The target is hsp70-Hsp90 organizing protein-like isoform X1 from Manihot esculenta.

Target sequence: MKHFQSIEVKKKMEQRKNEQFVQFKSKGQDAFNRKDYHDGIYWYTEAECLEPMDARVKSNRSLCWACLNEGYRALADGQKSLLLDPKWQKAYYREGVGWKLLKDFEKAADSFYIGWRLDVGNKELLQAYQEAKQMQIQQAAAREPCFDSCCCCANRQNL

Starting binder: MSEAERLVERLRDLIEEYIEAAEDEDPELVPLLRRFARALDGIERMDPAEVATILRVIAILAEYFAGDNERLREIAEELEEAADRLERAARQ

The predicted pose of the binder on its target:
């Protein structure tokens, strides 16, 4: 009889944890909808403590960090999300946004491409990929040695 | 040679075979696959749970993008089995 009582106590504890997890996610969403991204991060972090293996919580927190322009933190949460659910296209979108904020457009494009291939009908992922490729091309052109050569030529001409 | 060392050799061979097949079918996957493969450099010094997580990502991508390629499906199954073995070992 004590064995059955222990099982019932465990079920009730799991049910309370699940209810609290849903509540914390809801509070995170409400905070995000108010554009209180710091409060959103707090509630998603509390939700993470209850369910450490939930990819969606990390994805939502990554979005909050991205809205704060916190590239490293957005990337870290995006990568955690994709490691937990590698077939979920949104996880690759979050990682790609993180890379884009850090101006690594090559890695951003790689992430967006995988996400698009996982959800081929997703025009937002395709557009994100195309924009990252264009930004990569523009970044490469701006970093051409021509600027360094122009600086060298300018030094010679300042004689 | 230890069981872990044989597993590491097998895993590197499998990942390279997958990357070669991906070059022919979807070359834009190759940079991402190589990024995951590089995460396994020094695998013999890594936490087995971390290795298992990376292997599952590679296996899932291999299976999802395999299409009709039976060899890629076989590679995905072998990678998933290796991840399971590592997770079981980590619990001990």

All structures and effects on binding described here are computed, and none has been checked by experiment.

## Design 1

What does E28Y/V57Y/F65K do to the starting binder, our first reference?

Prediction: The combination is expected to be damaging, so the reference stays. Originally, binder E28 rests against target Y113, V57 against target L83 and P86, and F65 against target R117. The variant has no reliable bound structure. Tyrosine could crowd position 57, but no single edit can be blamed.

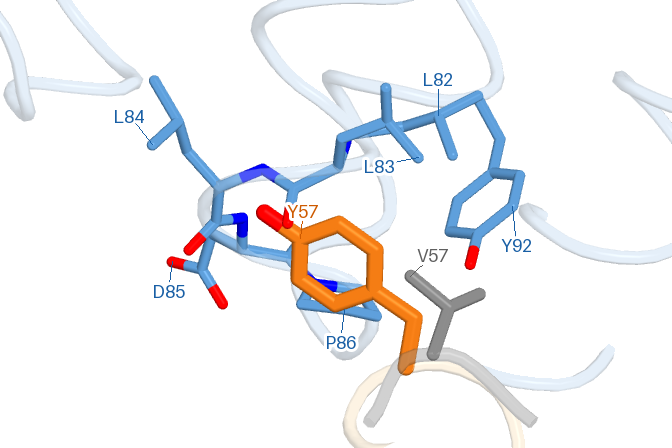
V57Y, overlaid on the earlier pose near target L83, P86 and Y92, with the old side chain gray, the new one orange and target residues blue. Dashes in these pictures mark polar contacts in a single prediction; the description keeps to bonds found in a majority of the models.

## Design 2

How does P31K, in the binder's second helix, fare?

Prediction: Lysine is modeled as damaging and is dropped. Binder P31 only grazes target D110. A positive charge might seem a natural partner for that aspartate, yet the model cannot place the variant with confidence. Proline's compact shape or backbone constraint may matter more than its slight contact suggests.

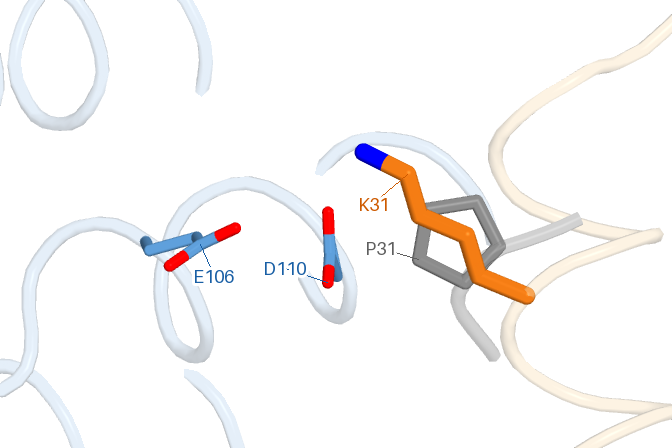
P31K, overlaid on the earlier pose beside target E106 and D110.

## Design 3

What happens with L61I, in the third helix?

Prediction: This edit is predicted to be damaging, leaving the reference unchanged. Binder L61 lightly brushes target P86, Y92 and I114, while the isoleucine variant finds no dependable pose. Isoleucine is just as hydrophobic but branches closer to the backbone, so shape may be what counts.

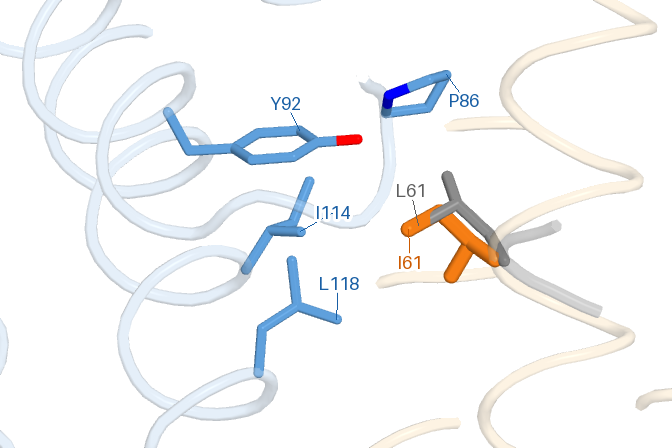
L61I with target P86, Y92, I114 and L118.

## Design 4

How does E28F/I60W/F65D compare with the reference?

Prediction: The set comes out as damaging and is discarded. In the reference, binder E28 meets target Y113, I60 lies against target P86 and K87, and F65 against target R117. The variant's placement is uncertain. Extra bulk at 28 and 60, or a charge replacing the ring at 65, could each contribute.

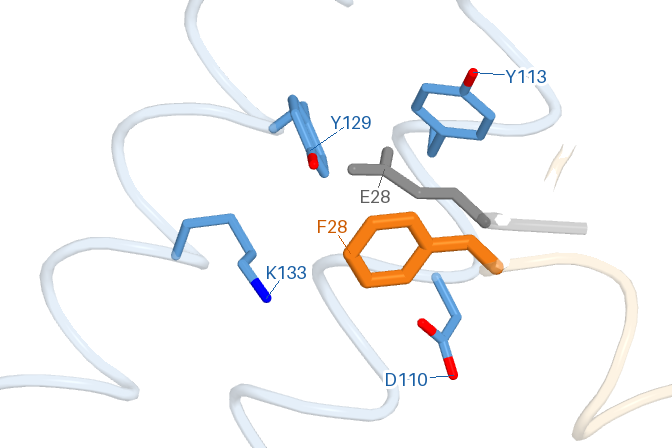
E28F, overlaid on the earlier pose near target D110, Y113, Y129 and K133.

## Design 5

What is the effect of D26W/Y64F/F65W?

Prediction: A damaging result is predicted, and the reference stands. Binder D26, in a loop, hydrogen-bonds to target Y113 and forms a salt bridge with target R117, which binder F65 also touches. Binder Y64 hydrogen-bonds to the backbone of target L118. The edits remove the carboxylate and hydroxyl suited to such bonds, but without a trustworthy pose the cause remains open.

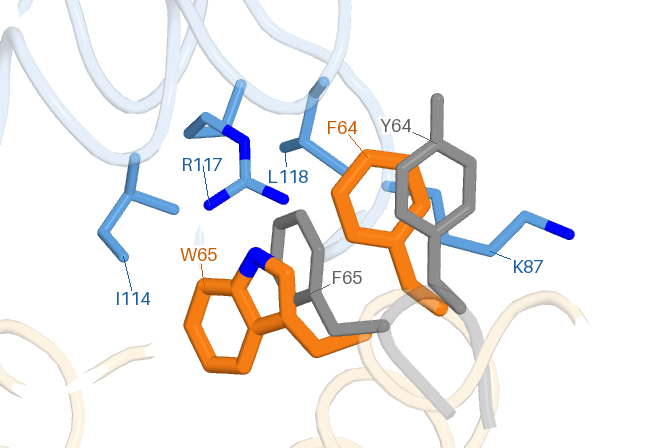
F65W and Y64F, overlaid on the earlier pose near target K87, I114, R117 and L118.

## Design 6

What does L61Y do?

Prediction: Tyrosine is expected to be damaging and is not kept. Binder L61's light contact with target P86, Y92 and I114 gives way to an unresolved binding arrangement. Since both isoleucine and tyrosine fall short, this site may suit leucine's particular shape.

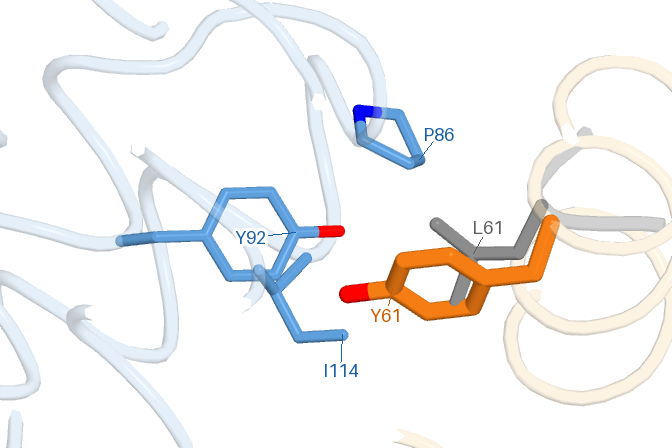
L61Y, overlaid on the earlier pose near target P86, Y92 and I114.

## Design 7

How does the second helix respond to R35K?

Prediction: The swap is predicted to be damaging, so the starting binder remains the reference. Binder R35 forms a salt bridge with target E95, whereas the lysine variant cannot be positioned reliably. Lysine keeps the charge, which suggests that charge alone is insufficient and that hydrogen-bond geometry or shape matters.

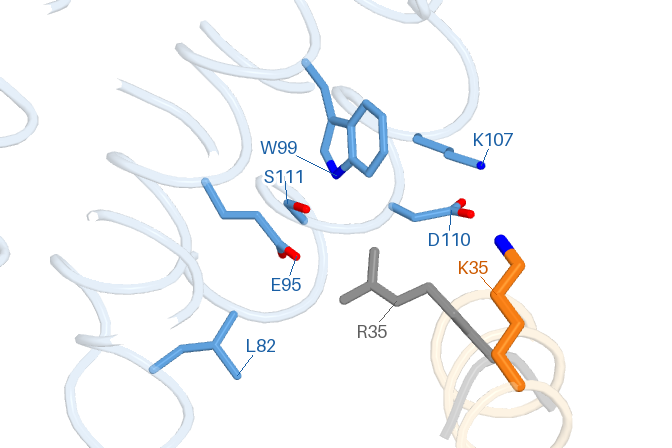
R35K, overlaid on the earlier pose near target E95, W99, D110 and S111.

## Design 8

What follows from I54V, in the third helix?

Prediction: The edit is predicted to be strongly advantageous, and this design becomes the reference. Neither residue at binder position 54 touches the target consistently, but the pose shifts. Binder E28 trades its packing against target Y113 for backbone hydrogen bonds with target Y113 and R117, and binder P31 settles against target D110. Binder D26 loses its bonds to target Y113 and R117.

Removing one methyl group may alter how the binder's helices sit together, though no direct contact explains the gain.

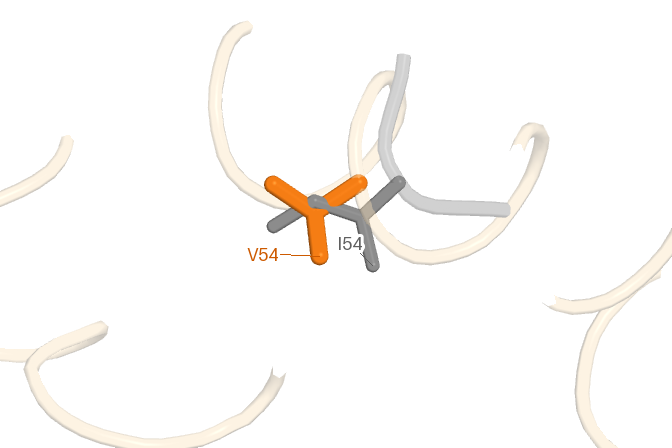
I54V, with no target residue close enough to be drawn.

## Design 9

How does R34K/I60V/F65M perform on the I54V background?

Prediction: These edits are modeled as severely damaging and are set aside. In the reference, binder R34 forms a salt bridge with target D110, I60 lies against target P86 and K87, and F65 against target R117 and L118. Each replacement keeps the broad chemistry, yet no credible complex emerges. Shape or reach may matter at any of these sites.

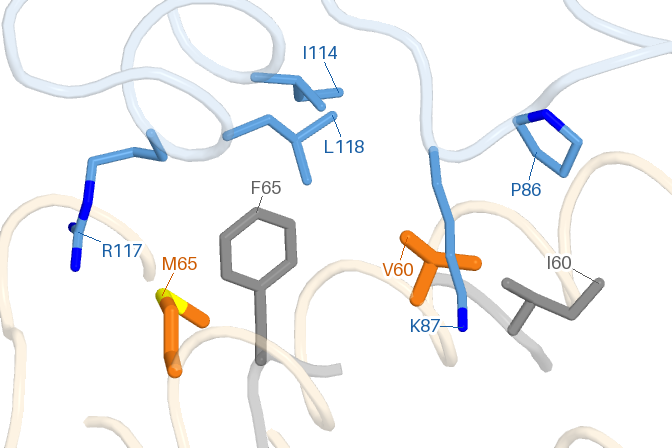
I60V and F65M with target P86, K87, I114, R117 and L118.

## Design 10

What does P31M change?

Prediction: Methionine is expected to be highly damaging, so proline stays. Binder P31 sits against target D110 and Y113, while methionine keeps only Y113. Binder E28 loses its backbone hydrogen bonds, and L32 leaves target I114. New contacts, including a salt bridge from binder R38 to target E106, do not compensate. As with lysine, a long, flexible side chain seems a poor substitute for proline.

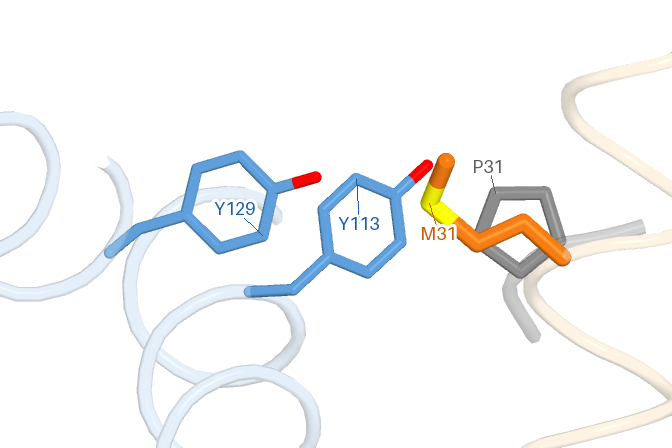
P31M near target Y113 and Y129, with the old binder overlaid on the new pose.

## Design 11

What is the outcome of R35H?

Prediction: Histidine is predicted to be advantageous and joins I54V in the reference. Binder position 35 exchanges its salt bridge with target E95 for a hydrogen bond and still touches target I114. A compact polar ring may fit between these acidic and hydrophobic neighbors better than a flexible chain. Together with the lysine result, this suggests that geometry outweighs charge.

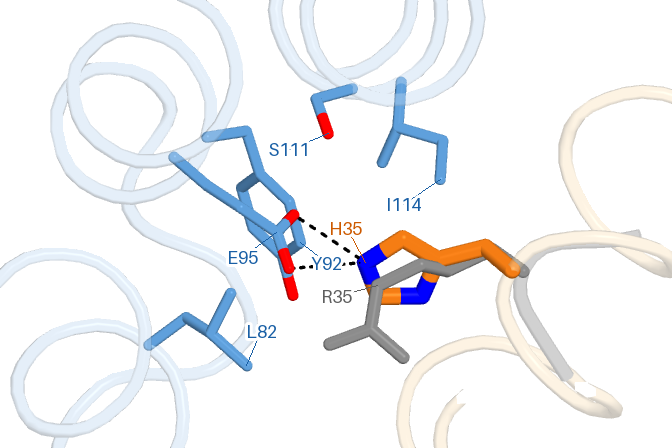
R35H with target Y92, E95, S111 and I114.

## Design 12

How does the binder fare with R38T/V57A/Y64V?

Prediction: The combination is modeled as advantageous, and all three edits enter the reference. Binder T38 keeps contact with target K107 but gives up arginine's salt bridge to target D110. Binder A57 still meets target L83 and P86, and V64 retains target K87 while losing L118.

Elsewhere, binder H35 gains contact with target Y92, V54 with target L83, and L61 with target I114. Smaller side chains may let the helices seat more closely, although no edit can be credited individually.

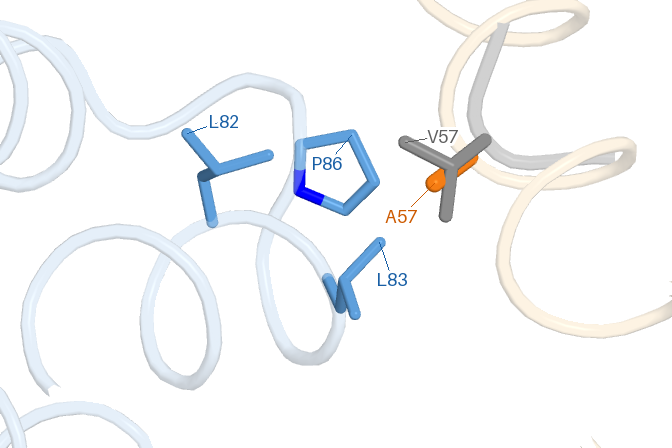
V57A with target L82, L83 and P86.

## Design 13

What does L32I/T38N/L61F bring about?

Prediction: The computed effect is strongly damaging, and the reference holds. Binder position 32 moves from target I114 to Y113, while N38 still touches target K107. Binder L61 reaches target Y92, I114 and L118, but phenylalanine keeps only I114. Binder R34 also stops resting against target D110. Disturbed hydrophobic packing is a plausible cause, though the edits are not separated.

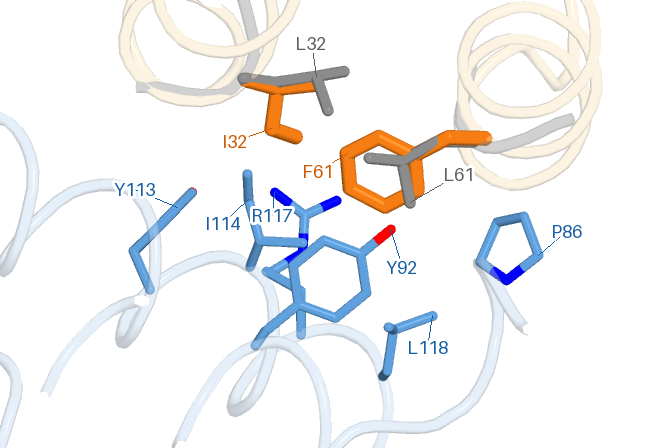
L61F and L32I with target Y92, Y113, I114 and L118.

## Design 14

How does L32V/L61R/F65L compare?

Prediction: This set is predicted to be very damaging and is not adopted. Binder V32 touches target Y113 instead of I114. Binder R61 meets target L82 and Y92, abandoning I114 and L118, and A57 loses target P86. Binder L65 preserves contact with target I114 and R117 and adds a backbone hydrogen bond to R117. That gain may be outweighed by bringing a charge into a largely hydrophobic patch.

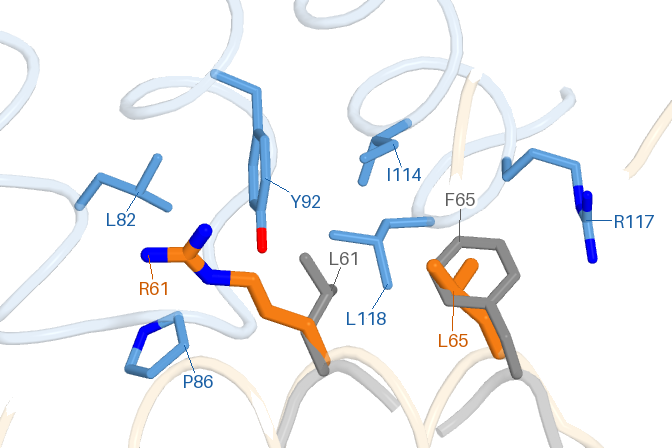
L61R and F65L with target L82, Y92, I114, R117 and L118.

## Design 15

What happens with L32F?

Prediction: Phenylalanine is expected to be tolerated, performing about like the reference, which keeps leucine. Binder F32 retains target I114 and extends to Y113 and R117, but binder F65 loses I114. The larger ring seems to redistribute packing with little net benefit. Unlike isoleucine and valine in their combinations, it stays in touch with target I114.

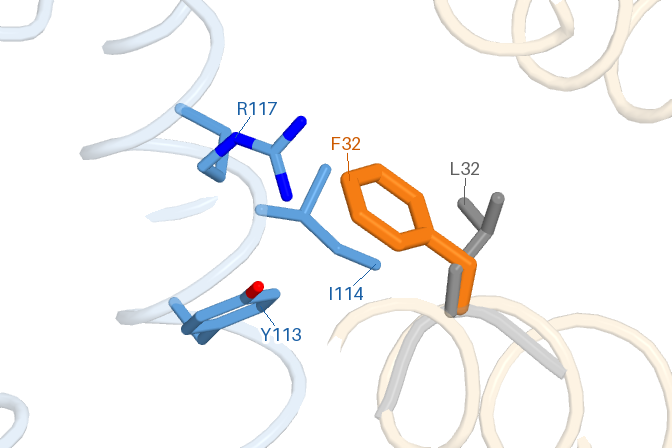
L32F with target Y113, I114 and R117.

## Design 16

What is the result of H35R/L61N/R85E?

Prediction: The trio is modeled as severely damaging and is rejected. Binder R35 restores the salt bridge to target E95 but loses histidine's contact with target Y92. Binder N61 hydrogen-bonds to target Y92 and the backbone of target P86, replacing leucine's hydrophobic contacts. Binder position 85, in the fourth helix, has no lasting target contact in either form. The new polar bonds may be a poor trade for packing, and reversing the favorable R35H probably contributes.

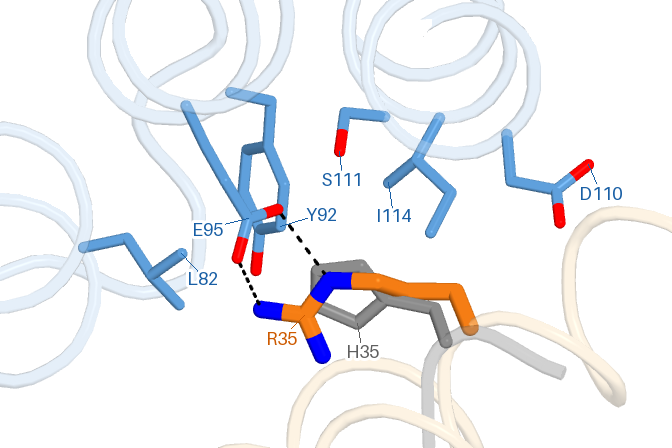
H35R with target L82, Y92, E95 and I114.

## What the predictions favor

The best design is design 12, which carries R35H/R38T/I54V/V57A/Y64V. It is predicted to be far better than the starting binder, with a confidently modeled interface.

Final binder: MSEAERLVERLRDLIEEYIEAAEDEDPELVPLLRHFATALDGIERMDPAEVATVLRAIAILAEVFAGDNERLREIAEELEEAADRLERAARQ

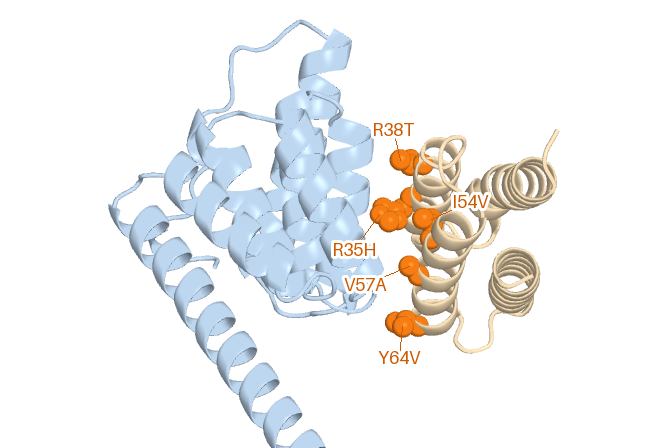
The whole final complex, with the target pale blue, the binder pale orange and side chains that differ from the start as orange spheres.

The predictions favor a hydrophobic center around target Y92, I114 and L118, served by the binder's second and third helices. Binder position 61 prefers leucine over every alternative tried, although only isoleucine and tyrosine were tested alone. Position 32 accepts leucine or phenylalanine against target I114. Binder F65 covers target I114 and R117, and I60 meets target P86 and K87, but their replacements appear only in combinations.

Along the second helix, the models favor proline at 31 against target D110 and Y113, and histidine at 35 for a hydrogen bond to target E95. Binder R34 supplies a salt bridge to target D110, and E28 a backbone hydrogen bond to target Y113.

Around this center, modest side chains do well. Binder V54, which ends up beside target L83, gives a large predicted gain on its own. Binder T38, A57 and V64 help as a group, facing target K107, L83/P86 and K87 respectively.

The predictions argue against long side chains at binder position 31, lysine at 35, and aromatic, polar or charged replacements at 61. They also caution against adding salt bridges or hydrogen bonds at the expense of hydrophobic fit.